# A helical minibinder against a phasin domain

A single tryptophan, the largest side chain in the chain, stands among the helices of the phasin domain-containing protein from Dechloromonas. Along those helices, hydrophobic side chains are interspersed with serines and amides that can make hydrogen bonds.

Target sequence: MKFIFETVAETQKTSLAAALDFTDSVLLVVERLTQLNIEVSRAAFEQSSEMTLLCLNGCLAEGNAFAWHTGTVSGVERFSRYCQAISEMAQAAKQ

The binder has 67 residues, arranged as two helices joined by a loop.

Starting design: SKAIMEIILASVENQKEVMDIQEKELEDMLNNELPDLSDEQKEEALESYREFLDAFADFIEDLEAQA

Co-folded model of the target and the binder:
Amino acid sequence: MKFIFETVAETQKTSLAAALDFTDSVLLVVERLTQLNIEVSRAAFEQSSEMTLLCLNGCLAEGNAFAWHTGTVSGVERFSRYCQAISEMAQAAKQ
Amino acid sequence: SKAIMEIILASVENQKEVMDIQEKELEDMLNNELPDLSDEQKEEALESYREFLDAFADFIEDLEAQA
């Protein structure tokens, strides 16, 4: 038979472990969202017929590597991949 | 969890706002840095970007419906 202080301590440890697990989940989600949102911004700009604008837009100053990777993939396909990745994360969150 | 779903929705909605700001930056660049483009060329570039924004808005509506 456990003392009431032992039961309270066990409950607090379980609550802390759940909070730490939630925090880890949030960090992973935020990291993935940040990556996906950067990629969709690139896709949106490159679907524009003004590919030469990459060198003139300060928000794409690192765009040389960015432009390198985008020469062969359509913006529609990249947007579809973004939507699919977000939907998978949303579905996982609902479980 | 519901909290993680809300974070996802907020992030996607905020990304749309970022892209709305980027549309204005694109328009400014087309007008001020590429003045040799015809009005038709400028509008084609903006229309291409706006199609992306419209698809994004539709996706947000679908995502909100599933939340």

Each round mutates the binder and compares it with the running best, which is at first the starting design. All structures and binding effects described here are predicted by computation, not measured in a laboratory.

## Along the second helix

Round 1 makes Ser48→Phe in the binder's second helix, where the serine only grazes target Gln47. With this mutation, the complex is predicted to form less readily. The ring reaches target Met51, Trp68 and Thr72, but binder Phe52 loses target Ala43. The added bulk may disturb neighbouring packing, and serine stays.

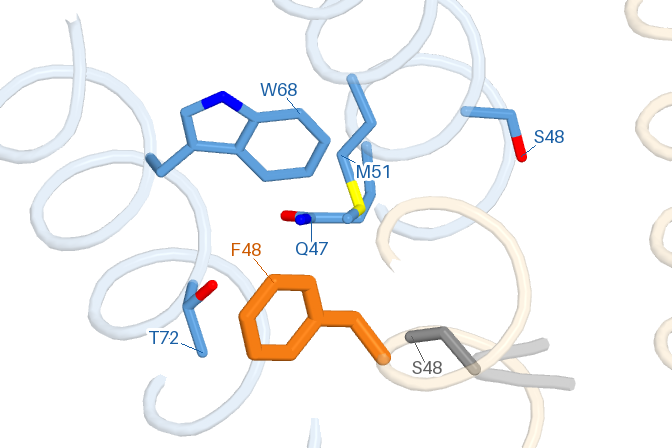
Ser48→Phe, with the old side chain gray, the new one orange, and target residues including Gln47, Met51 and Trp68 blue. Here and below, any dashes link polar atoms that lie close in one sampled model; a bond that most other predictions lack is treated as absent in the text.

Round 2 tries Phe59→Leu, replacing a ring that rests against target Cys83 and Ile86. Against the running best, predicted binding is weaker. Leucine keeps both partners, but the binder shifts, making and breaking contacts elsewhere. A shorter, branched side chain may fill this space less well, and the mutation is dropped.

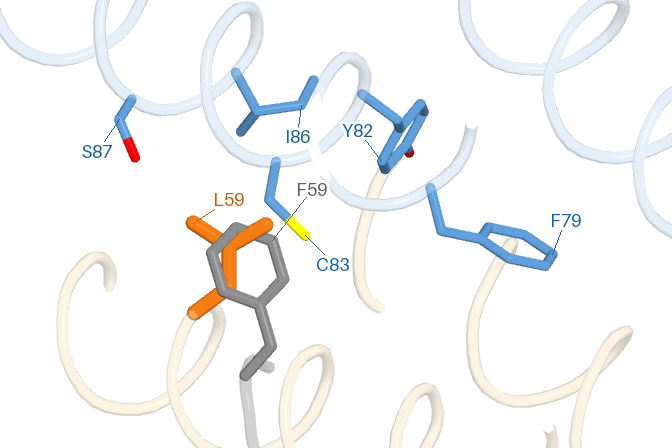
Phe59→Leu beside target Tyr82, Cys83 and Ile86.

Round 3 pairs Phe52→Ile with Ala55→Gly. Binder Phe52 lies among target Val40, Ala43, Ala44, Gln47, Gly75 and Phe79, the last of which also meets binder Ala55. In sum, predicted binding moves in neither direction. Isoleucine retains all but target Val40 and Ala43, while glycine scarcely reaches the target's Phe79. The remaining packing apparently suffices, but neither mutation is kept.

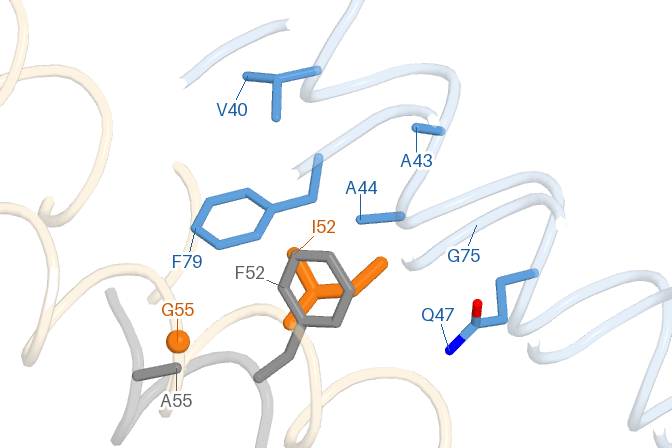
Phe52→Ile and Ala55→Gly among target Ala44, Gln47, Gly75 and Phe79.

Round 4 combines Leu30→Arg, at a first-helix position with no consistent target contact, and Ser48→Ala, at the edge of target Gln47. This form of the binder is predicted to grip far less tightly and is discarded. It cannot be placed reliably on the target, so contacts offer no explanation. Arginine might disrupt the binder's own fold, or the serine hydroxyl might matter.

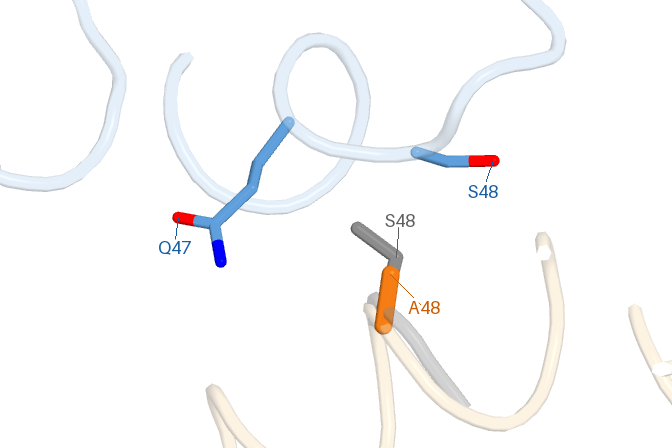
Ser48→Ala near target Gln47 and Ser48, with the variant laid onto the earlier pose.

## The amino terminus and first helix

Round 5 makes Ala3→Leu, where the binder's alanine lies against target Phe22. The complex is expected to form about as readily as before. Leucine meets the same ring and finds no new partner, which may be why its size adds nothing. Alanine stays.

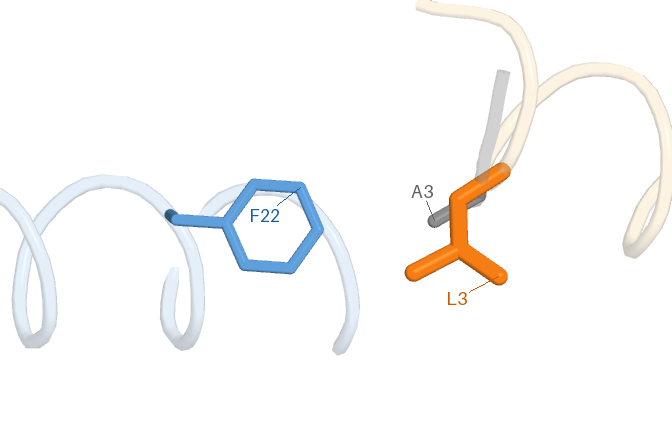
Ala3→Leu beside target Phe22.

Round 6 tries Ser1→Ala at the binder's tip, whose backbone makes a hydrogen bond with that of target Ala93. Compared with the running best, modelled binding is far weaker. That bond disappears, and binder Met5 loses target Lys94. Because alanine has the same backbone groups, the effect is probably indirect, with serine helping to position the chain end. Serine is retained.

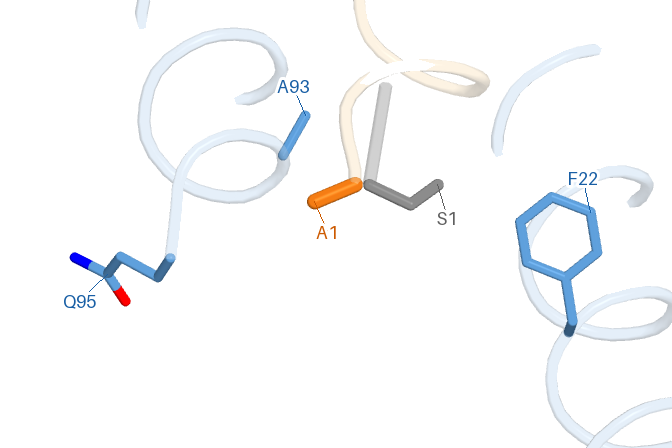
Ser1→Ala near target Phe22, Ala93 and Gln95.

Round 7 introduces Ser11→Ala in the first helix, where serine touches target Leu33 and hydrogen-bonds to target Asn37. The predicted direction for binding is sharply downward. Alanine still meets the leucine and bonds to the asparagine through its backbone, while binder Leu26 gains target Phe45. These contacts seem a poor substitute for the hydroxyl, and the mutation is set aside.

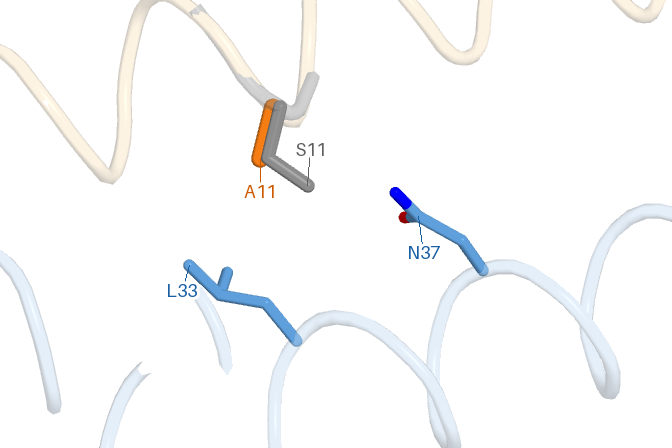
Ser11→Ala beside target Leu33 and Asn37.

## The loop and the helices on either side

Round 8 joins Leu34→Gln, in the loop just within reach of target Leu56, with Tyr49→Arg, whose original ring rests on target Ala44. This form is predicted to grip about as tightly as the running best. Glutamine settles against the leucine, and arginine hydrogen-bonds to target Ser48 and the backbone of target Ala44. Other contacts appear too, but binder Phe52 loses target Ala43 and Ala44. Gains and losses may cancel, and the pair is not adopted.

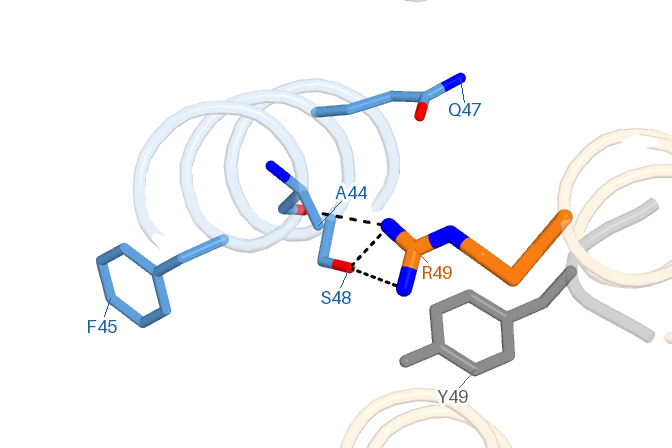
Tyr49→Arg among target Ala44, Phe45, Gln47 and Ser48.

Round 9 makes Ile4→Asn, replacing a first-helix side chain nestled among target Phe22, Val29 and Ala93. The complex is predicted to form far less readily, and no dependable arrangement emerges. An amide is costly to remove from water without hydrogen-bonding partners, so it probably suits this nonpolar patch badly. Isoleucine stays.

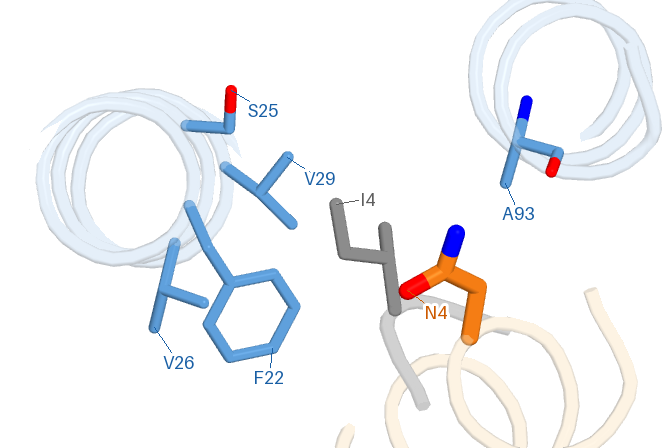
Ile4→Asn near target Phe22, Val29 and Ala93, with the variant laid onto the earlier pose.

Round 10 tries Ala45→Val in the second helix, where alanine just brushes target Ser48. Against the running best, predicted binding is stronger. Valine reaches target Met51, and the binder's loop residues Leu34 and Leu37 settle against target Leu56 and Cys55, although binder Phe52 loses target Gln47. A little more hydrocarbon seems to fill a gap and help seat the loop. This design becomes the running best.

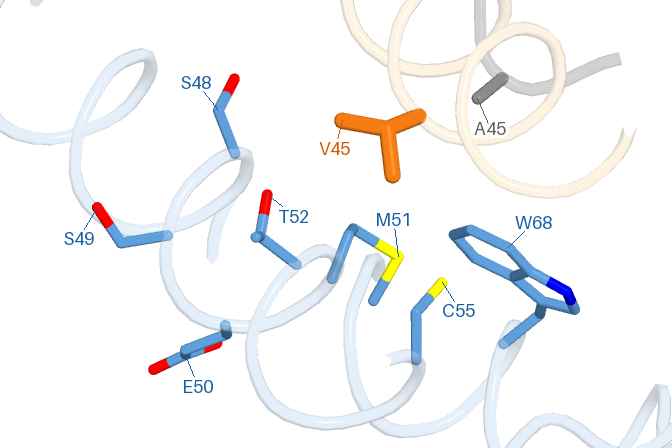
Ala45→Val among target Ser48, Met51, Cys55 and Trp68.

Round 11 adds Ser11→Val to that design, again replacing the serine that meets target Leu33 and bonds to target Asn37. Predicted binding moves downward. Valine preserves the nonpolar contact but makes no hydrogen bond, and binder Met5 loses target Lys94. Together with the alanine result, this suggests that the hydroxyl matters here, and serine remains.

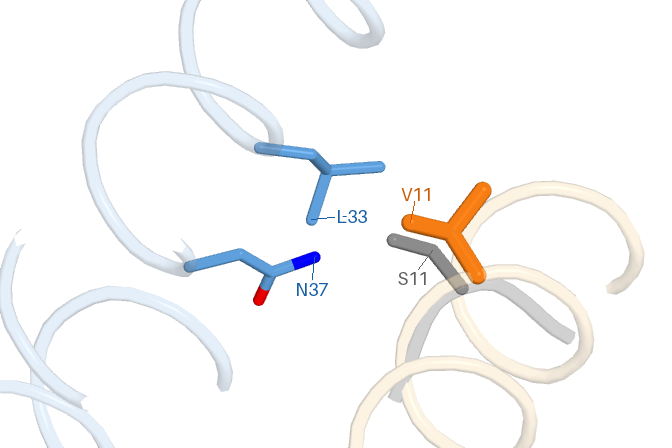
Ser11→Val beside target Leu33 and Asn37.

## The aromatic middle of the interface

Round 12 combines Met19→Asn and Phe56→Ile. The binder's methionine skims target Val40 and Ala44, while its phenylalanine lies against target Val40, Phe79 and Tyr82. This form is predicted to grip far less tightly and is discarded. With no trustworthy placement to inspect, the cause is open: lost aromatic packing, a polar group near a hydrophobic surface, or both.

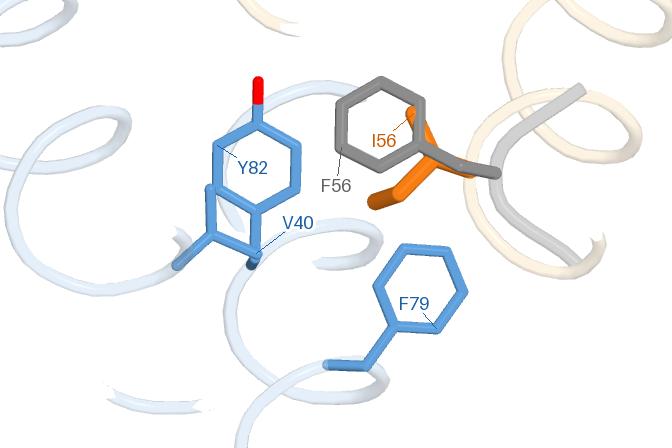
Phe56→Ile near target Val40, Phe79 and Tyr82, with the variant laid onto the earlier pose.

Round 13 pairs Glu44→Gly with Phe52→Tyr. Binder Glu44 leans on target Trp68, and binder Phe52 sits among target Val40, Ala43, Ala44, Gly75 and Phe79. The complex is expected to form about as readily as before. Glycine nearly loses the tryptophan, while tyrosine hydrogen-bonds to the backbone of target Gly75. The effects may offset each other or both be small, and neither mutation is kept.

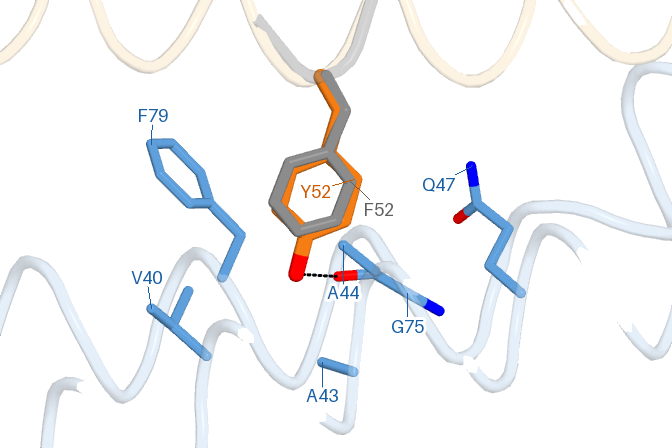
Phe52→Tyr among target Ala44, Gln47, Gly75 and Phe79.

Round 14 makes Glu44→Asn and Ala55→His, at positions touching target Trp68 and Phe79 respectively. Compared with the running best, predicted binding is roughly equivalent. Asparagine leaves the tryptophan and only grazes target Met51, whereas histidine contacts both rings and hydrogen-bonds to the tryptophan. The pair may simply trade one hold on that residue for another, and it is not carried forward.

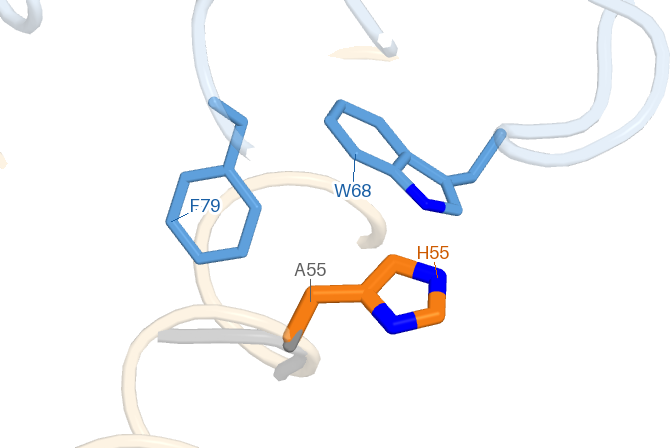
Ala55→His beside target Trp68 and Phe79.

Round 15 couples Leu34→Ile, against target Leu56, with Phe59→Met, against target Cys83 and Ile86. Overall, predicted binding shows no clear change. Both new side chains keep those partners, and methionine also reaches target Tyr82. Its long, flexible chain may replace the ring better than leucine does, though the accompanying mutation clouds the comparison. The running best stands.

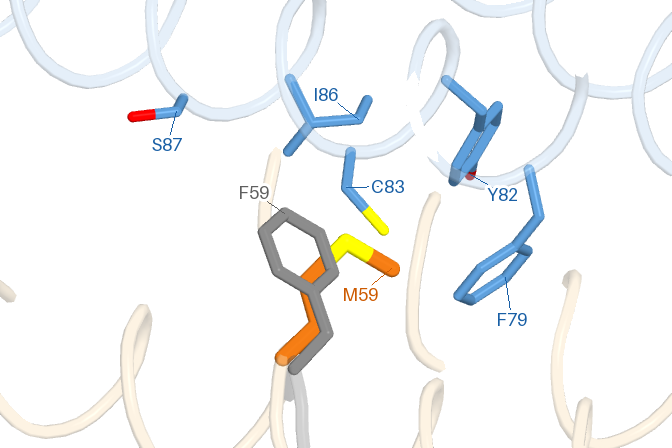
Phe59→Met beside target Tyr82, Cys83 and Ile86.

## Around the target's tryptophan

Round 16 tries Val45→Glu, replacing the valine that rests on target Met51. The glutamate form is predicted to grip far less tightly. The binder shifts, bringing glutamate against target Phe66 and Thr70 and parting binder Leu34 from target Leu56. A charge is probably unwelcome in the nonpolar space that valine fills, and valine stays.

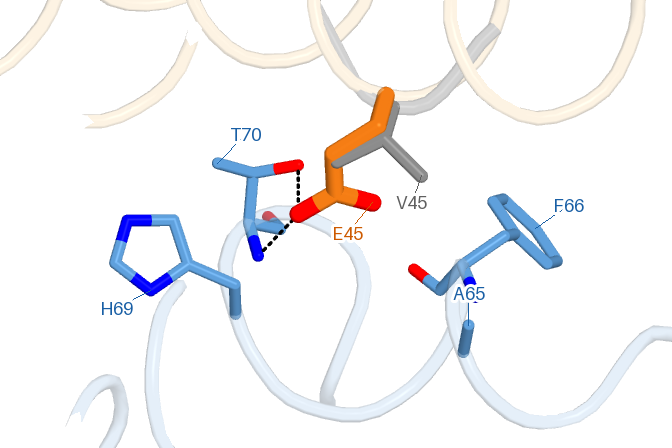
Val45→Glu near target Phe66, His69 and Thr70, with the old binder laid onto the new pose.

Round 17 combines Glu44→Met, beside target Trp68, with Tyr49→His, beside target Ala44. With these mutations, the complex is predicted to form more readily. Methionine keeps the tryptophan and extends to Leu60 and Ala61 in a target loop, while histidine makes only glancing contacts. Binder Gln22 also gains a hydrogen bond to the backbone of target Ser41. Broader hydrophobic packing is a plausible cause, but neither mutation is tested alone. Both enter the running best.

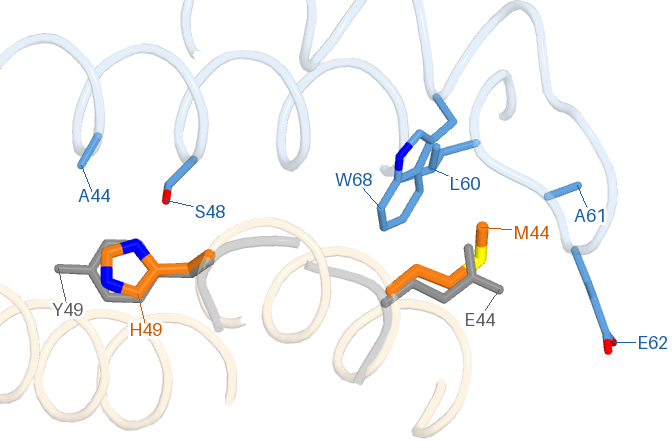
Glu44→Met and Tyr49→His with target Ala44, Leu60, Ala61 and Trp68.

Round 18 makes Phe52→Tyr on its own, in the pocket lined by target Val40, Ala43, Ala44, Gly75 and Phe79. Against the running best, predicted binding is about equal. Tyrosine again bonds to the backbone of target Gly75 and exchanges target Ala43 for Gln47. The bond may only repay the cost of taking the hydroxyl out of water, and phenylalanine is retained.

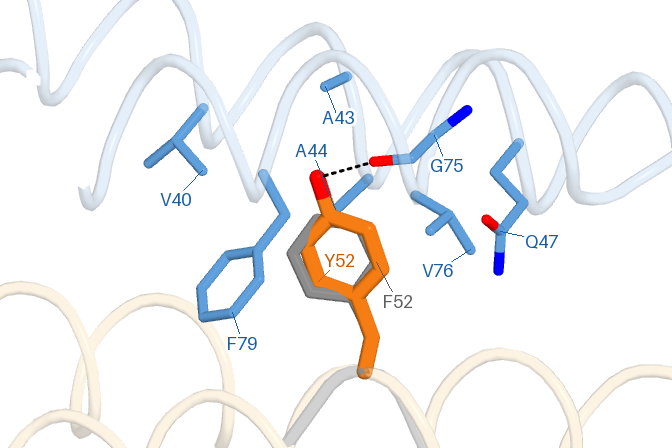
Phe52→Tyr among target Val40, Ala44, Gln47, Gly75 and Phe79.

## The interface as a whole

The best design is that of round 17, carrying Glu44→Met, Ala45→Val and Tyr49→His. It is predicted to bind far better than the starting design, and its interface is modelled with confidence.

Final design: SKAIMEIILASVENQKEVMDIQEKELEDMLNNELPDLSDEQKEMVLESHREFLDAFADFIEDLEAQA

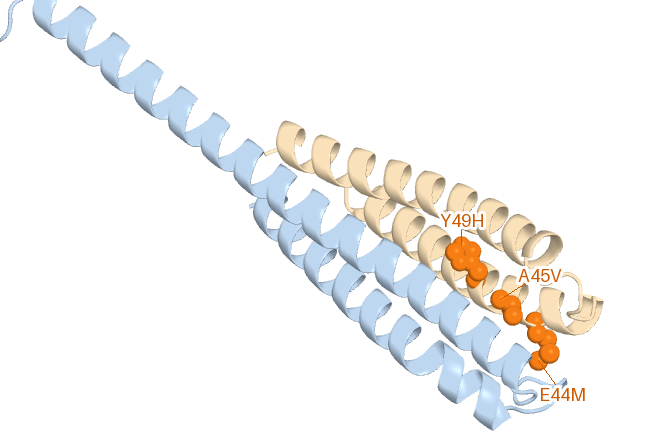
The whole final complex, with the target pale blue, the binder pale orange, and side chains that differ from the start as orange spheres.

Near the binder's amino terminus, the predictions favor serine at position 1, a hydrophobic isoleucine at position 4 against target Phe22 and Val29, and a serine hydroxyl at position 11 for target Asn37.

On the second helix, they favor substantial nonpolar side chains at positions 52, 56 and 59, covering the target from Val40 across to Phe79 and Ile86. Position 52 accepts tyrosine and, in a paired change, isoleucine. Position 59 appears to accept methionine, while the case for phenylalanine at 56 rests on its contacts and one paired change. The predicted gains lie nearer the loop: valine at position 45 against target Met51, and methionine at 44, together with histidine at 49, with the methionine spanning target Leu60, Ala61 and Trp68.

The predictions argue against an amide at binder position 4, a negative charge at 45, a bulky ring at 48, leucine at 59, and loss of the serines at 1 and 11. Extra contacts alone often bring no predicted benefit. What they favor is nonpolar packing sized to the available space, with the first helix's hydrogen bonds left intact.